Edits to a minibinder against a THUMP domain-containing protein

The target is the THUMP domain-containing protein from Fervidicoccus fontis.

Target sequence: MNLILITTKINSENELINEVLSFFILKNVKFEERKAVYGGVVLFFTDSPYFAYNLLISSVLSYPMKIYPLLSSDELLKVLKKSEISVKYVNCEVRGVKKDLCKELEEKIKKEIKFDRKSDIVLHIQGIKDYYGYSVLKRNCENYSKLLENEELRKSCFSFMREKILKI

Starting binder sequence: DDFVERVVRVFRDRGDRSFLLSFLRQLESRMARLERNGHDPERVERFRRGYQPLRDAVYGGDSEEEIEAALRALAEAFRQ

Modelled complex:
Amino acid sequence: MNLILITTKINSENELINEVLSFFILKNVKFEERKAVYGGVVLFFTDSPYFAYNLLISSVLSYPMKIYPLLSSDELLKVLKKSEISVKYVNCEVRGVKKDLCKELEEKIKKEIKFDRKSDIVLHIQGIKDYYGYSVLKRNCENYSKLLENEELRKSCFSFMREKILKI
Amino acid sequence: DDFVERVVRVFRDRGDRSFLLSFLRQLESRMARLERNGHDPERVERFRRGYQPLRDAVYGGDSEEEIEAALRALAEAFRQ
Repeated sequence: MNLILITTKINSENELINEVLSFFILKNVKFEERKAVYGGVVLFFTDSPYFAYNLLISSVLSYPMKIYPLLSSDELLKVLKKSEISVKYVNCEVRGVKKDLCKELEEKIKKEIKFDRKSDIVLHIQGIKDYYGYSVLKRNCENYSKLLENEELRKSCFSFMREKILKI
Repeated sequence: DDFVERVVRVFRDRGDRSFLLSFLRQLESRMARLERNGHDPERVERFRRGYQPLRDAVYGGDSEEEIEAALRALAEAFRQ
């Protein structure tokens, strides 16, 4: 089961959960009952995280601030190779763990990816404790409030996911 | 169908009405969009008529059985 990590205002985690689960039911996105919660962060378990991401950014929701569709490192590396994606930089944020875990994860993944300063693709490592994963997004595509304000950016993020990651 | 069963299951797992209130707000948003885009005002009205008993049941603190019955009536309105 893959993951989708969504941030919200601290203490609004229950409202986020209720809104996202309602949305997933209405959009026929499958999910597990379990969730991981940290202050201002919720991690949902779904088998189609990039498809769910495209549905979320195409809708007006109240509680999401940032949205990260997450794959395993192996699945992400297959996507990068198949689509010949180069990465501008790596950004890691895993909550509730020792500070050096992100450094270790970044070092491991950097050995396996192709970098290009001119790329607008960012590799994100996101998680809560033992539950973490890997995402490639165009810059700012994780920032839901920016996507709500900028239709051109939102369409660009949507098209990238559909064409390069989902290939539909 | 899967729609009603999924809503009821999440409601049971959450153990409170806050999920159902959030679900109602999203239904309201969906009705507003359908109305703005509306080439099918009869469908919107059927949906609204199904929505109201569900809203009343949730706000009134009705039993799980009564809420489920209201959800099934709403799902029937969706199919038309």

Every structure and effect described here is a computed prediction, and no binding measurements were involved.

1. Leu27Lys was computed to be strongly unfavorable relative to the starting design. Leu27, in the binder's second helix, had only grazed the target's Leu26, and the lysine variant could not be placed reliably on the target. So light a contact hardly explains the loss, though a charge may be poorly suited to a spot beside a leucine. The starting design remained the best design so far.

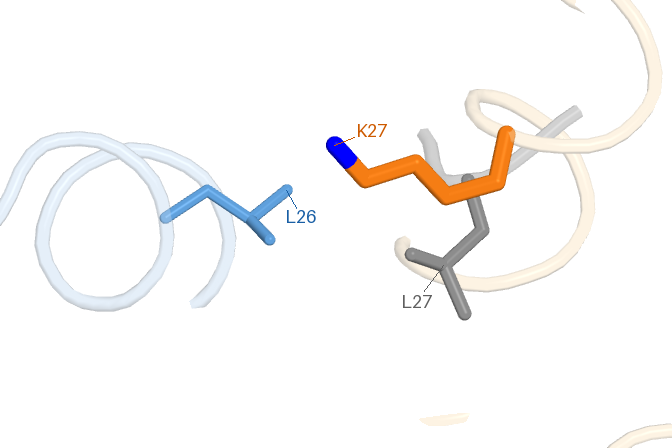
Leu27Lys near the target's Leu26, overlaid on the earlier pose, with the old side chain in gray, the new one in orange and the target in blue. Throughout, dashed lines are the polar contacts of just the one model drawn; the text goes by what most predictions agree on, which may be fewer bonds.

2. With Arg6Val, predicted affinity was much lower, and the edit was dropped. From the first helix, Arg6 had lain against the target's Ile25 and hydrogen bonded to its Asn28 and the backbone of its Val29. The variant's binding mode was uncertain. Valine is short and has no side-chain donor, so it presumably could not replace arginine's combination of nonpolar contact and polar reach.

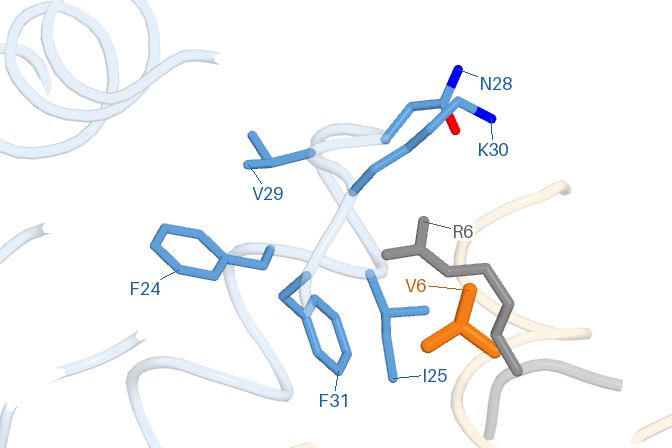
Arg6Val overlaid on the earlier pose, near the target's Ile25, Asn28 and Val29.

3. Phe23Tyr came out far behind in the prediction and was discarded. The binder's Phe23, in the second helix, had rested on the target's Ser22 and Leu26, whereas the tyrosine version yielded no trustworthy complex. The only addition was a hydroxyl, which may have crowded the site or been buried without a hydrogen-bond partner.

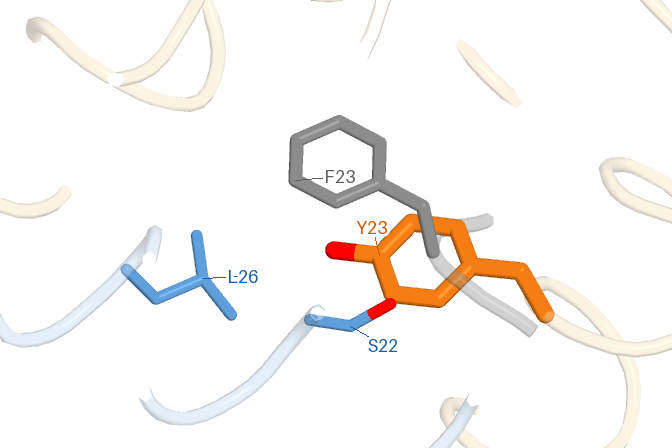
Phe23Tyr with the target's Ser22 and Leu26.

4. Arg14Val/Phe19Tyr/Gln26Glu was a much poorer predicted binder and was set aside. Arg14 had hydrogen bonded to the target's Asn14 and Asn18 while leaning on its Ile17. Phe19 had covered the target's Asn18, Leu21 and Ser22, and Gln26 had met its Ser22 and Leu26. No dependable pose emerged. Lost hydrogen bonds, an added hydroxyl and a new negative charge were all plausible costs, but they could not be separated.

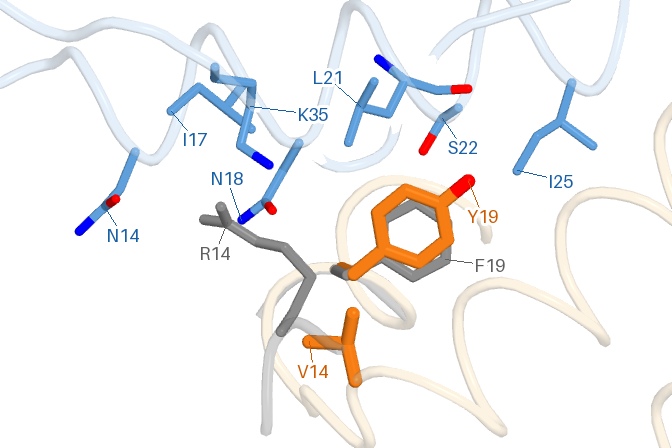
Arg14Val and Phe19Tyr overlaid on the earlier pose, near the target's Asn14, Ile17, Asn18, Leu21 and Ser22.

5. Gln26Ser was predicted to diminish binding, so glutamine stayed. It had reached from the second helix to the target's Ser22 and Leu26, and with serine the placement of the binder became uncertain. Serine keeps some polarity, but it was probably too short to span the gap to the target's helix.

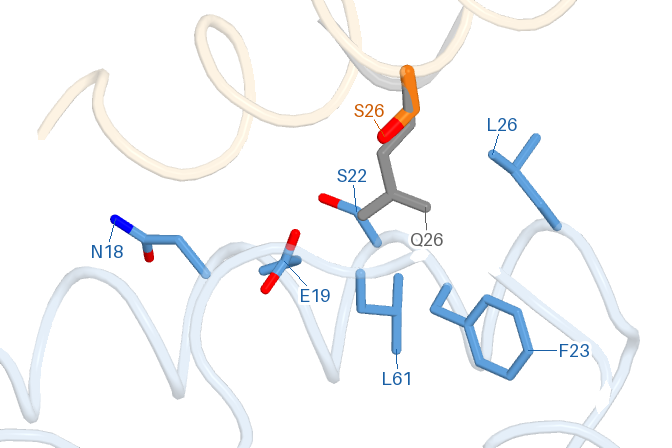
Gln26Ser overlaid on the earlier pose, near the target's Ser22 and Leu26.

6. Ser29Arg/Arg33Glu/Phe78Leu came out ahead in the prediction and became the best design so far. None of the replaced residues had touched the target consistently. The new Arg29, in the second helix, formed a salt bridge with the target's Glu19 and a hydrogen bond to its Ser62. The binder's Glu33 just brushed the target's Lys27, while Leu78, in the fourth helix, stayed off the interface. Arginine's long reach to an acidic partner is the most obvious explanation, although that edit was not tested alone.

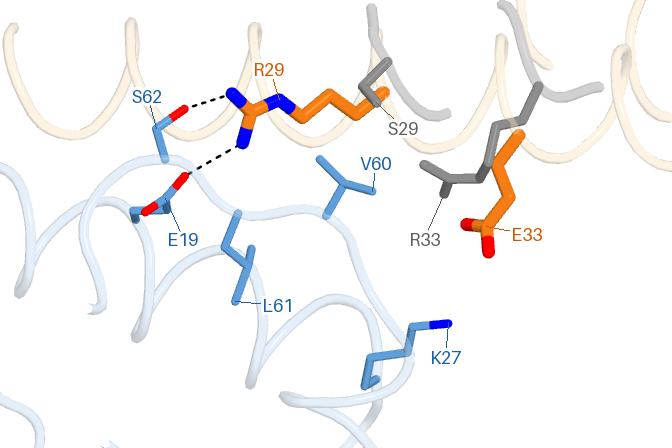
Ser29Arg and Arg33Glu with the target's Glu19, Lys27 and Ser62.

7. Predicted affinity was far lower for Phe19Arg, which was not kept. Early in the second helix, the phenylalanine ring had spread across the target's Asn18, Leu21 and Ser22. With arginine there, the complex could not be modelled with confidence. A flexible, charged side chain is likely a poor substitute for a broad nonpolar face, particularly against a leucine.

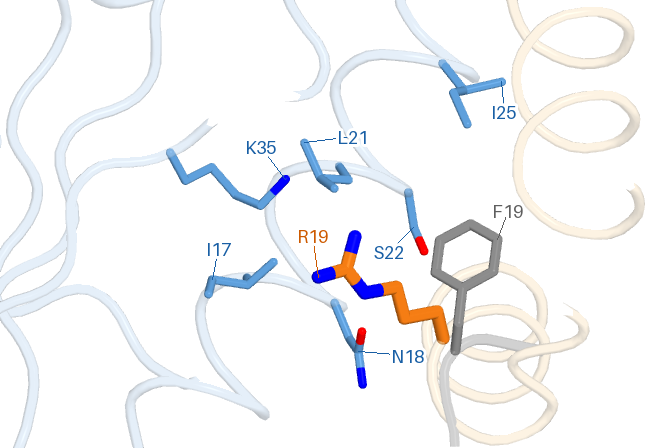
Phe19Arg overlaid on the earlier pose, near the target's Asn18, Leu21 and Ser22.

8. Val7Glu/Arg9Glu/Val10Phe/Phe19Leu was computed to be highly unfavorable and went no further. In the first helix, Val7 had touched the target's Ile25, Val10 its Ile25 and Phe31, and Arg9, only faintly, its Glu33. Phe19 had still covered the target's Asn18, Leu21 and Ser22. The variant had no well-defined binding mode. It put acids beside a nonpolar residue and an acidic one, enlarged a valine and removed an aromatic ring, any of which could have contributed.

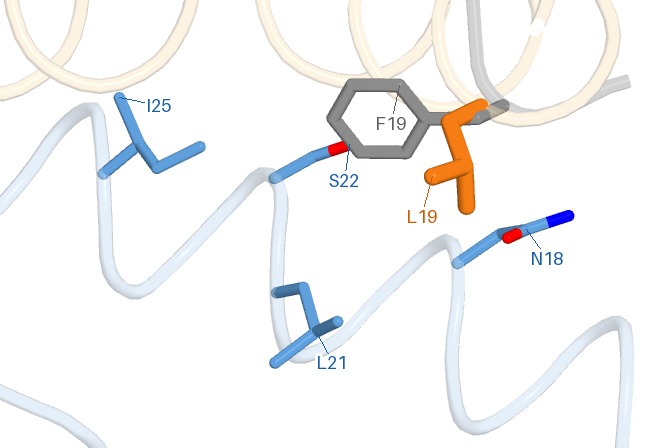
Phe19Leu overlaid on the earlier pose, near the target's Asn18, Leu21, Ser22 and Ile25.

9. Arg14Tyr fell well behind in the prediction, and arginine was retained. Late in the first helix, it had hydrogen bonded to the target's Asn14 and Asn18 and lain along its Ile17. Tyrosine gave no reliable arrangement of the two chains. A rigid ring with one hydroxyl probably could not serve both asparagines as a flexible arginine can, a reading also consistent with the valine in variant 4.

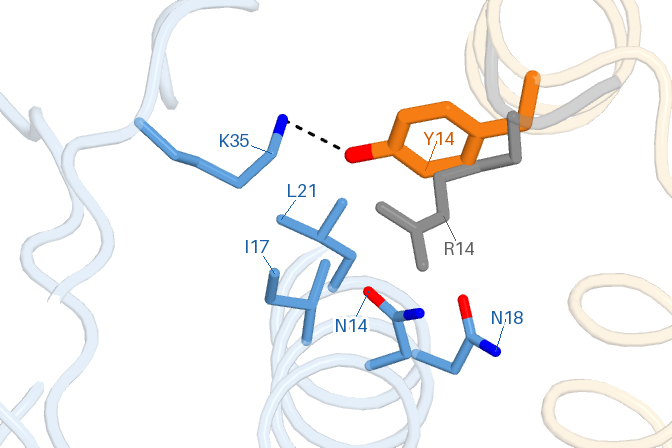
Arg14Tyr with the target's Asn14, Ile17 and Asn18.

10. Ser18Gly was predicted to boost binding and was carried forward. Serine, near the start of the second helix, had hydrogen bonded to the target's Asn18, which glycine only skimmed. However, the binder's loop residue Asp16 now hydrogen bonded to that asparagine. The binder's Phe19 also gained contact with the target's Ile25, and its Gln26 with the target's Phe23. In exchange, the binder's Phe23 lost a backbone hydrogen bond to the target's Ser22, and both it and Leu27 drew away from the target's Leu26. Removing a side chain may have let the interface settle into a better overall fit.

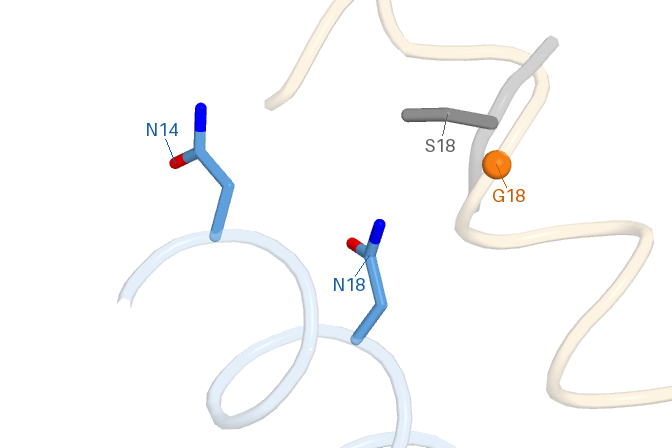
Ser18Gly with the target's Asn14 and Asn18.

11. Val8Met/Ser22Ala/Gln26Asn/Arg30His was a better predicted binder and became the best design so far. Gln26 had simply rested against the target's Ser22 and Phe23. The shorter Asn26 kept the contact with that phenylalanine and hydrogen bonded to the target's Ser22 and Glu19 backbone. His30 settled against the target's Leu26, where Arg30 had put a positive charge near its Lys27, and the binder's Glu33 now formed a salt bridge with that lysine.

Ala22 touched the target's Asn18 as serine had, position 8 remained off the interface, and the binder's Phe19 lost its contact with the target's Ile25. Better amide geometry and less charge repulsion are both reasonable explanations, but no single edit can be credited.

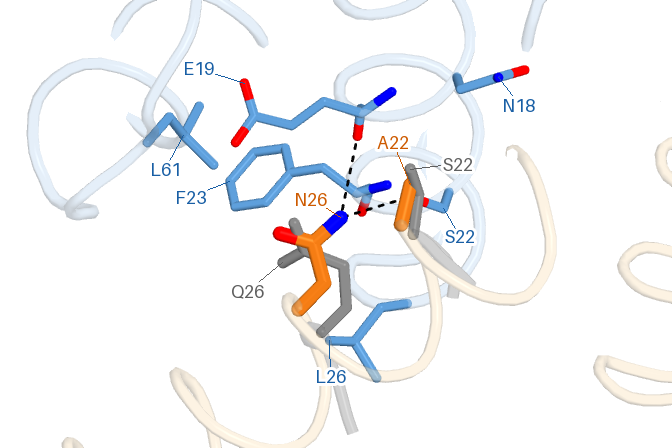
Gln26Asn and Ser22Ala with the target's Asn18, Glu19, Ser22 and Phe23.

12. With Phe23Leu, predicted affinity was higher, and the edit was adopted. The binder's Leu23 sat against the target's Ser22 just as phenylalanine had, so the contacts do not explain the gain. Taken with the tyrosine in variant 3, the result suggests a site with limited room that prefers a modest nonpolar side chain.

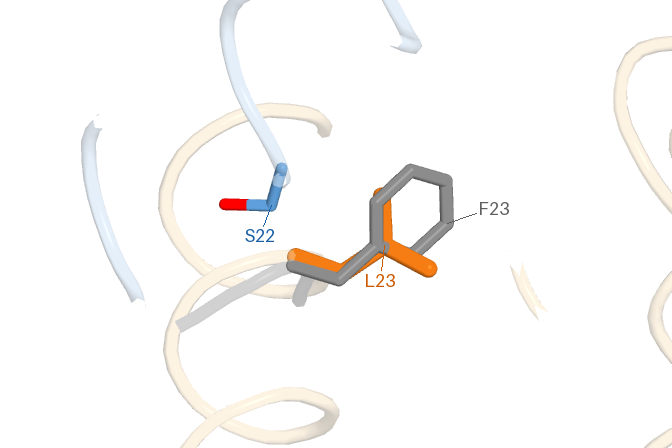
Phe23Leu with the target's Ser22.

13. Phe3Leu/Arg6Tyr/Arg29His was predicted to diminish binding sharply and was rejected. Leu3 and Tyr6 both preserved contact with the target's Ile25, but tyrosine lacked arginine's hydrogen bond to the target's Val29 backbone. His29 kept a hydrogen bond to the target's Val60 backbone while giving up the packing against that valine, the Glu19 salt bridge and the Ser62 hydrogen bond.

The binder's Val7 and His30 also lost contact with the target's Ile25 and Leu26, respectively, though its Phe19 regained Ile25. The arginines' polar interactions seem the likeliest loss, even though replacing Arg6 removed a positive charge near the target's Lys30.

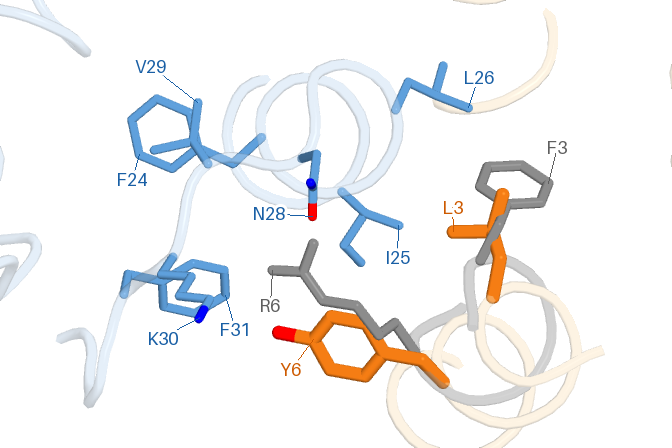
Arg6Tyr and Phe3Leu with the target's Ile25, Val29 and Lys30.

14. Asp2Glu/Val10Thr/Gly60Arg came out about level in the prediction, leaving the best design so far unchanged. Position 2, near the amino terminus, and position 60, in the third helix, made no lasting target contact before or after. Thr10 kept valine's contacts with the target's Leu21 and Ile25 but not its Phe31, and the binder's Val7 slipped off Ile25. Threonine's valine-like shape may explain why the extra polarity was tolerated in this combination.

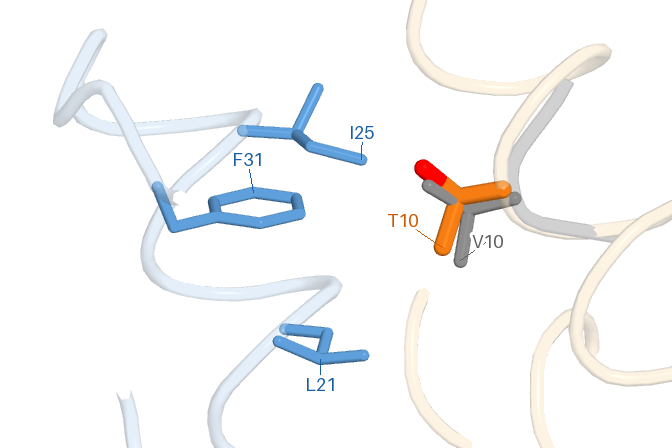
Val10Thr with the target's Leu21, Ile25 and Phe31.

15. Asp2Glu alone made essentially no difference to predicted affinity and was not taken up. Neither acid engaged the target, so a conservative swap here had little to alter. Elsewhere, the binder's Asp16 lost a hydrogen bond to the target's Asn14 without an evident penalty.

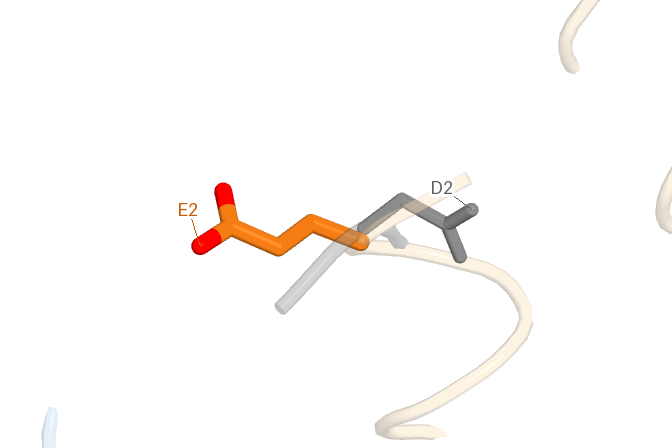
Asp2Glu, with no target residue close enough to be drawn.

16. Phe3Leu/Gly18Ala/Phe19Pro/Leu27Ile was a far poorer predicted binder and was abandoned. Leu3, Ala18 and Ile27 kept their predecessors' contacts with the target's Ile25, Asn18 and Leu26, respectively. Pro19, however, reached only the target's Asn18, leaving its Leu21 and Ser22 behind. The binder's Val10 also parted from the target's Leu21 and Phe31, and its Arg14 from Ile17. Proline is the main suspect, since it removed the aromatic surface and can distort a helix, but its effect was not isolated.

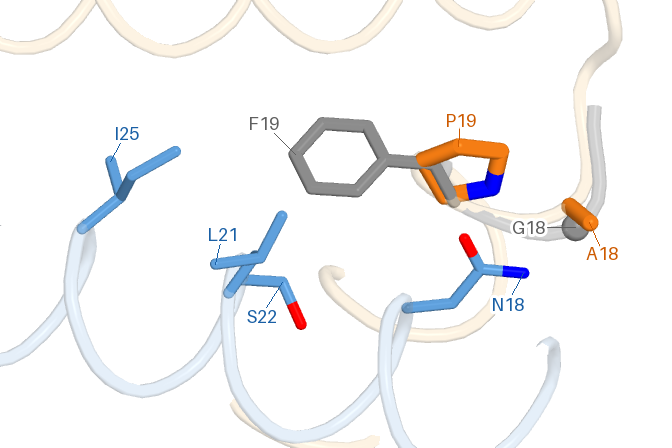
Phe19Pro and Gly18Ala with the target's Asn18, Leu21 and Ser22.

17. Asp16Leu was computed to be very unfavorable, so aspartate stayed. From the loop between the first two helices, it had hydrogen bonded to the target's Asn14 and Asn18. Leucine made no consistent contact, and the binder's Val10 lost touch with the target's Leu21. A nonpolar side chain cannot accept hydrogen bonds from those amides, and it may also have changed the loop's shape.

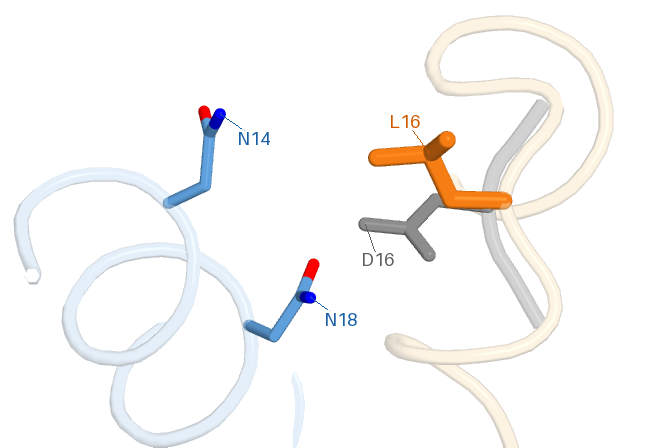
Asp16Leu with the target's Asn14 and Asn18.

The best design overall was variant 12, which came out far ahead of the start in the prediction and had a confidently modelled interface. It carried Val8Met/Ser18Gly/Ser22Ala/Phe23Leu/Gln26Asn/Ser29Arg/Arg30His/Arg33Glu/Phe78Leu.

Final binder sequence: DDFVERVMRVFRDRGDRGFLLALLRNLERHMAELERNGHDPERVERFRRGYQPLRDAVYGGDSEEEIEAALRALAEALRQ

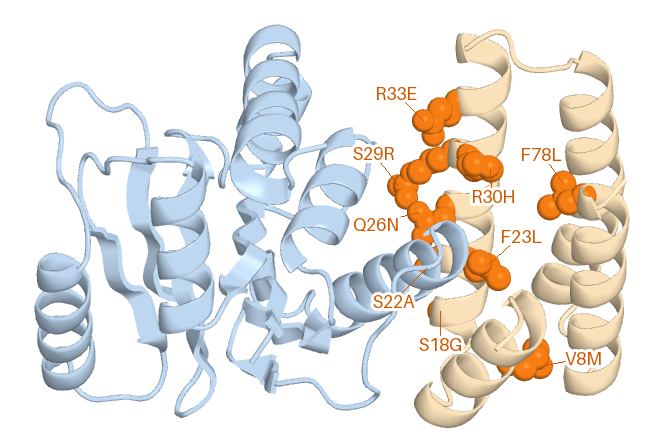
The final complex, with the target in pale blue, the binder in pale orange and the side chains that differ from the start as orange spheres.

The predictions favor a binder that covers the target's helix from Asn14 to Lys27 with a nonpolar center and polar contacts around it. The binder's Phe3, Val7 and Val10 gather at the target's Ile25, Phe19 covers its Leu21 and Ser22, and Leu23 and Leu27 meet its Ser22 and Leu26. Among the residues tried, phenylalanine is preferred at binder position 19, leucine at 23 and glycine at 18.

Around that center, the predictions favor Arg6 reaching the target's Val29 backbone, and Arg14 and Asp16 bonding to its Asn14 and Asn18. With evidence only from combined edits, they also favor Asn26 against the target's Ser22 and Glu19 backbone, Arg29 against its Glu19 and Ser62, and His30 and Glu33 beside its Leu26 and Lys27.

The changes to avoid, by these predictions, are a positive charge at binder position 19 or 27, tyrosine at 23, serine at 26, and side chains at 6, 14 or 16 that give up the hydrogen bonds made there.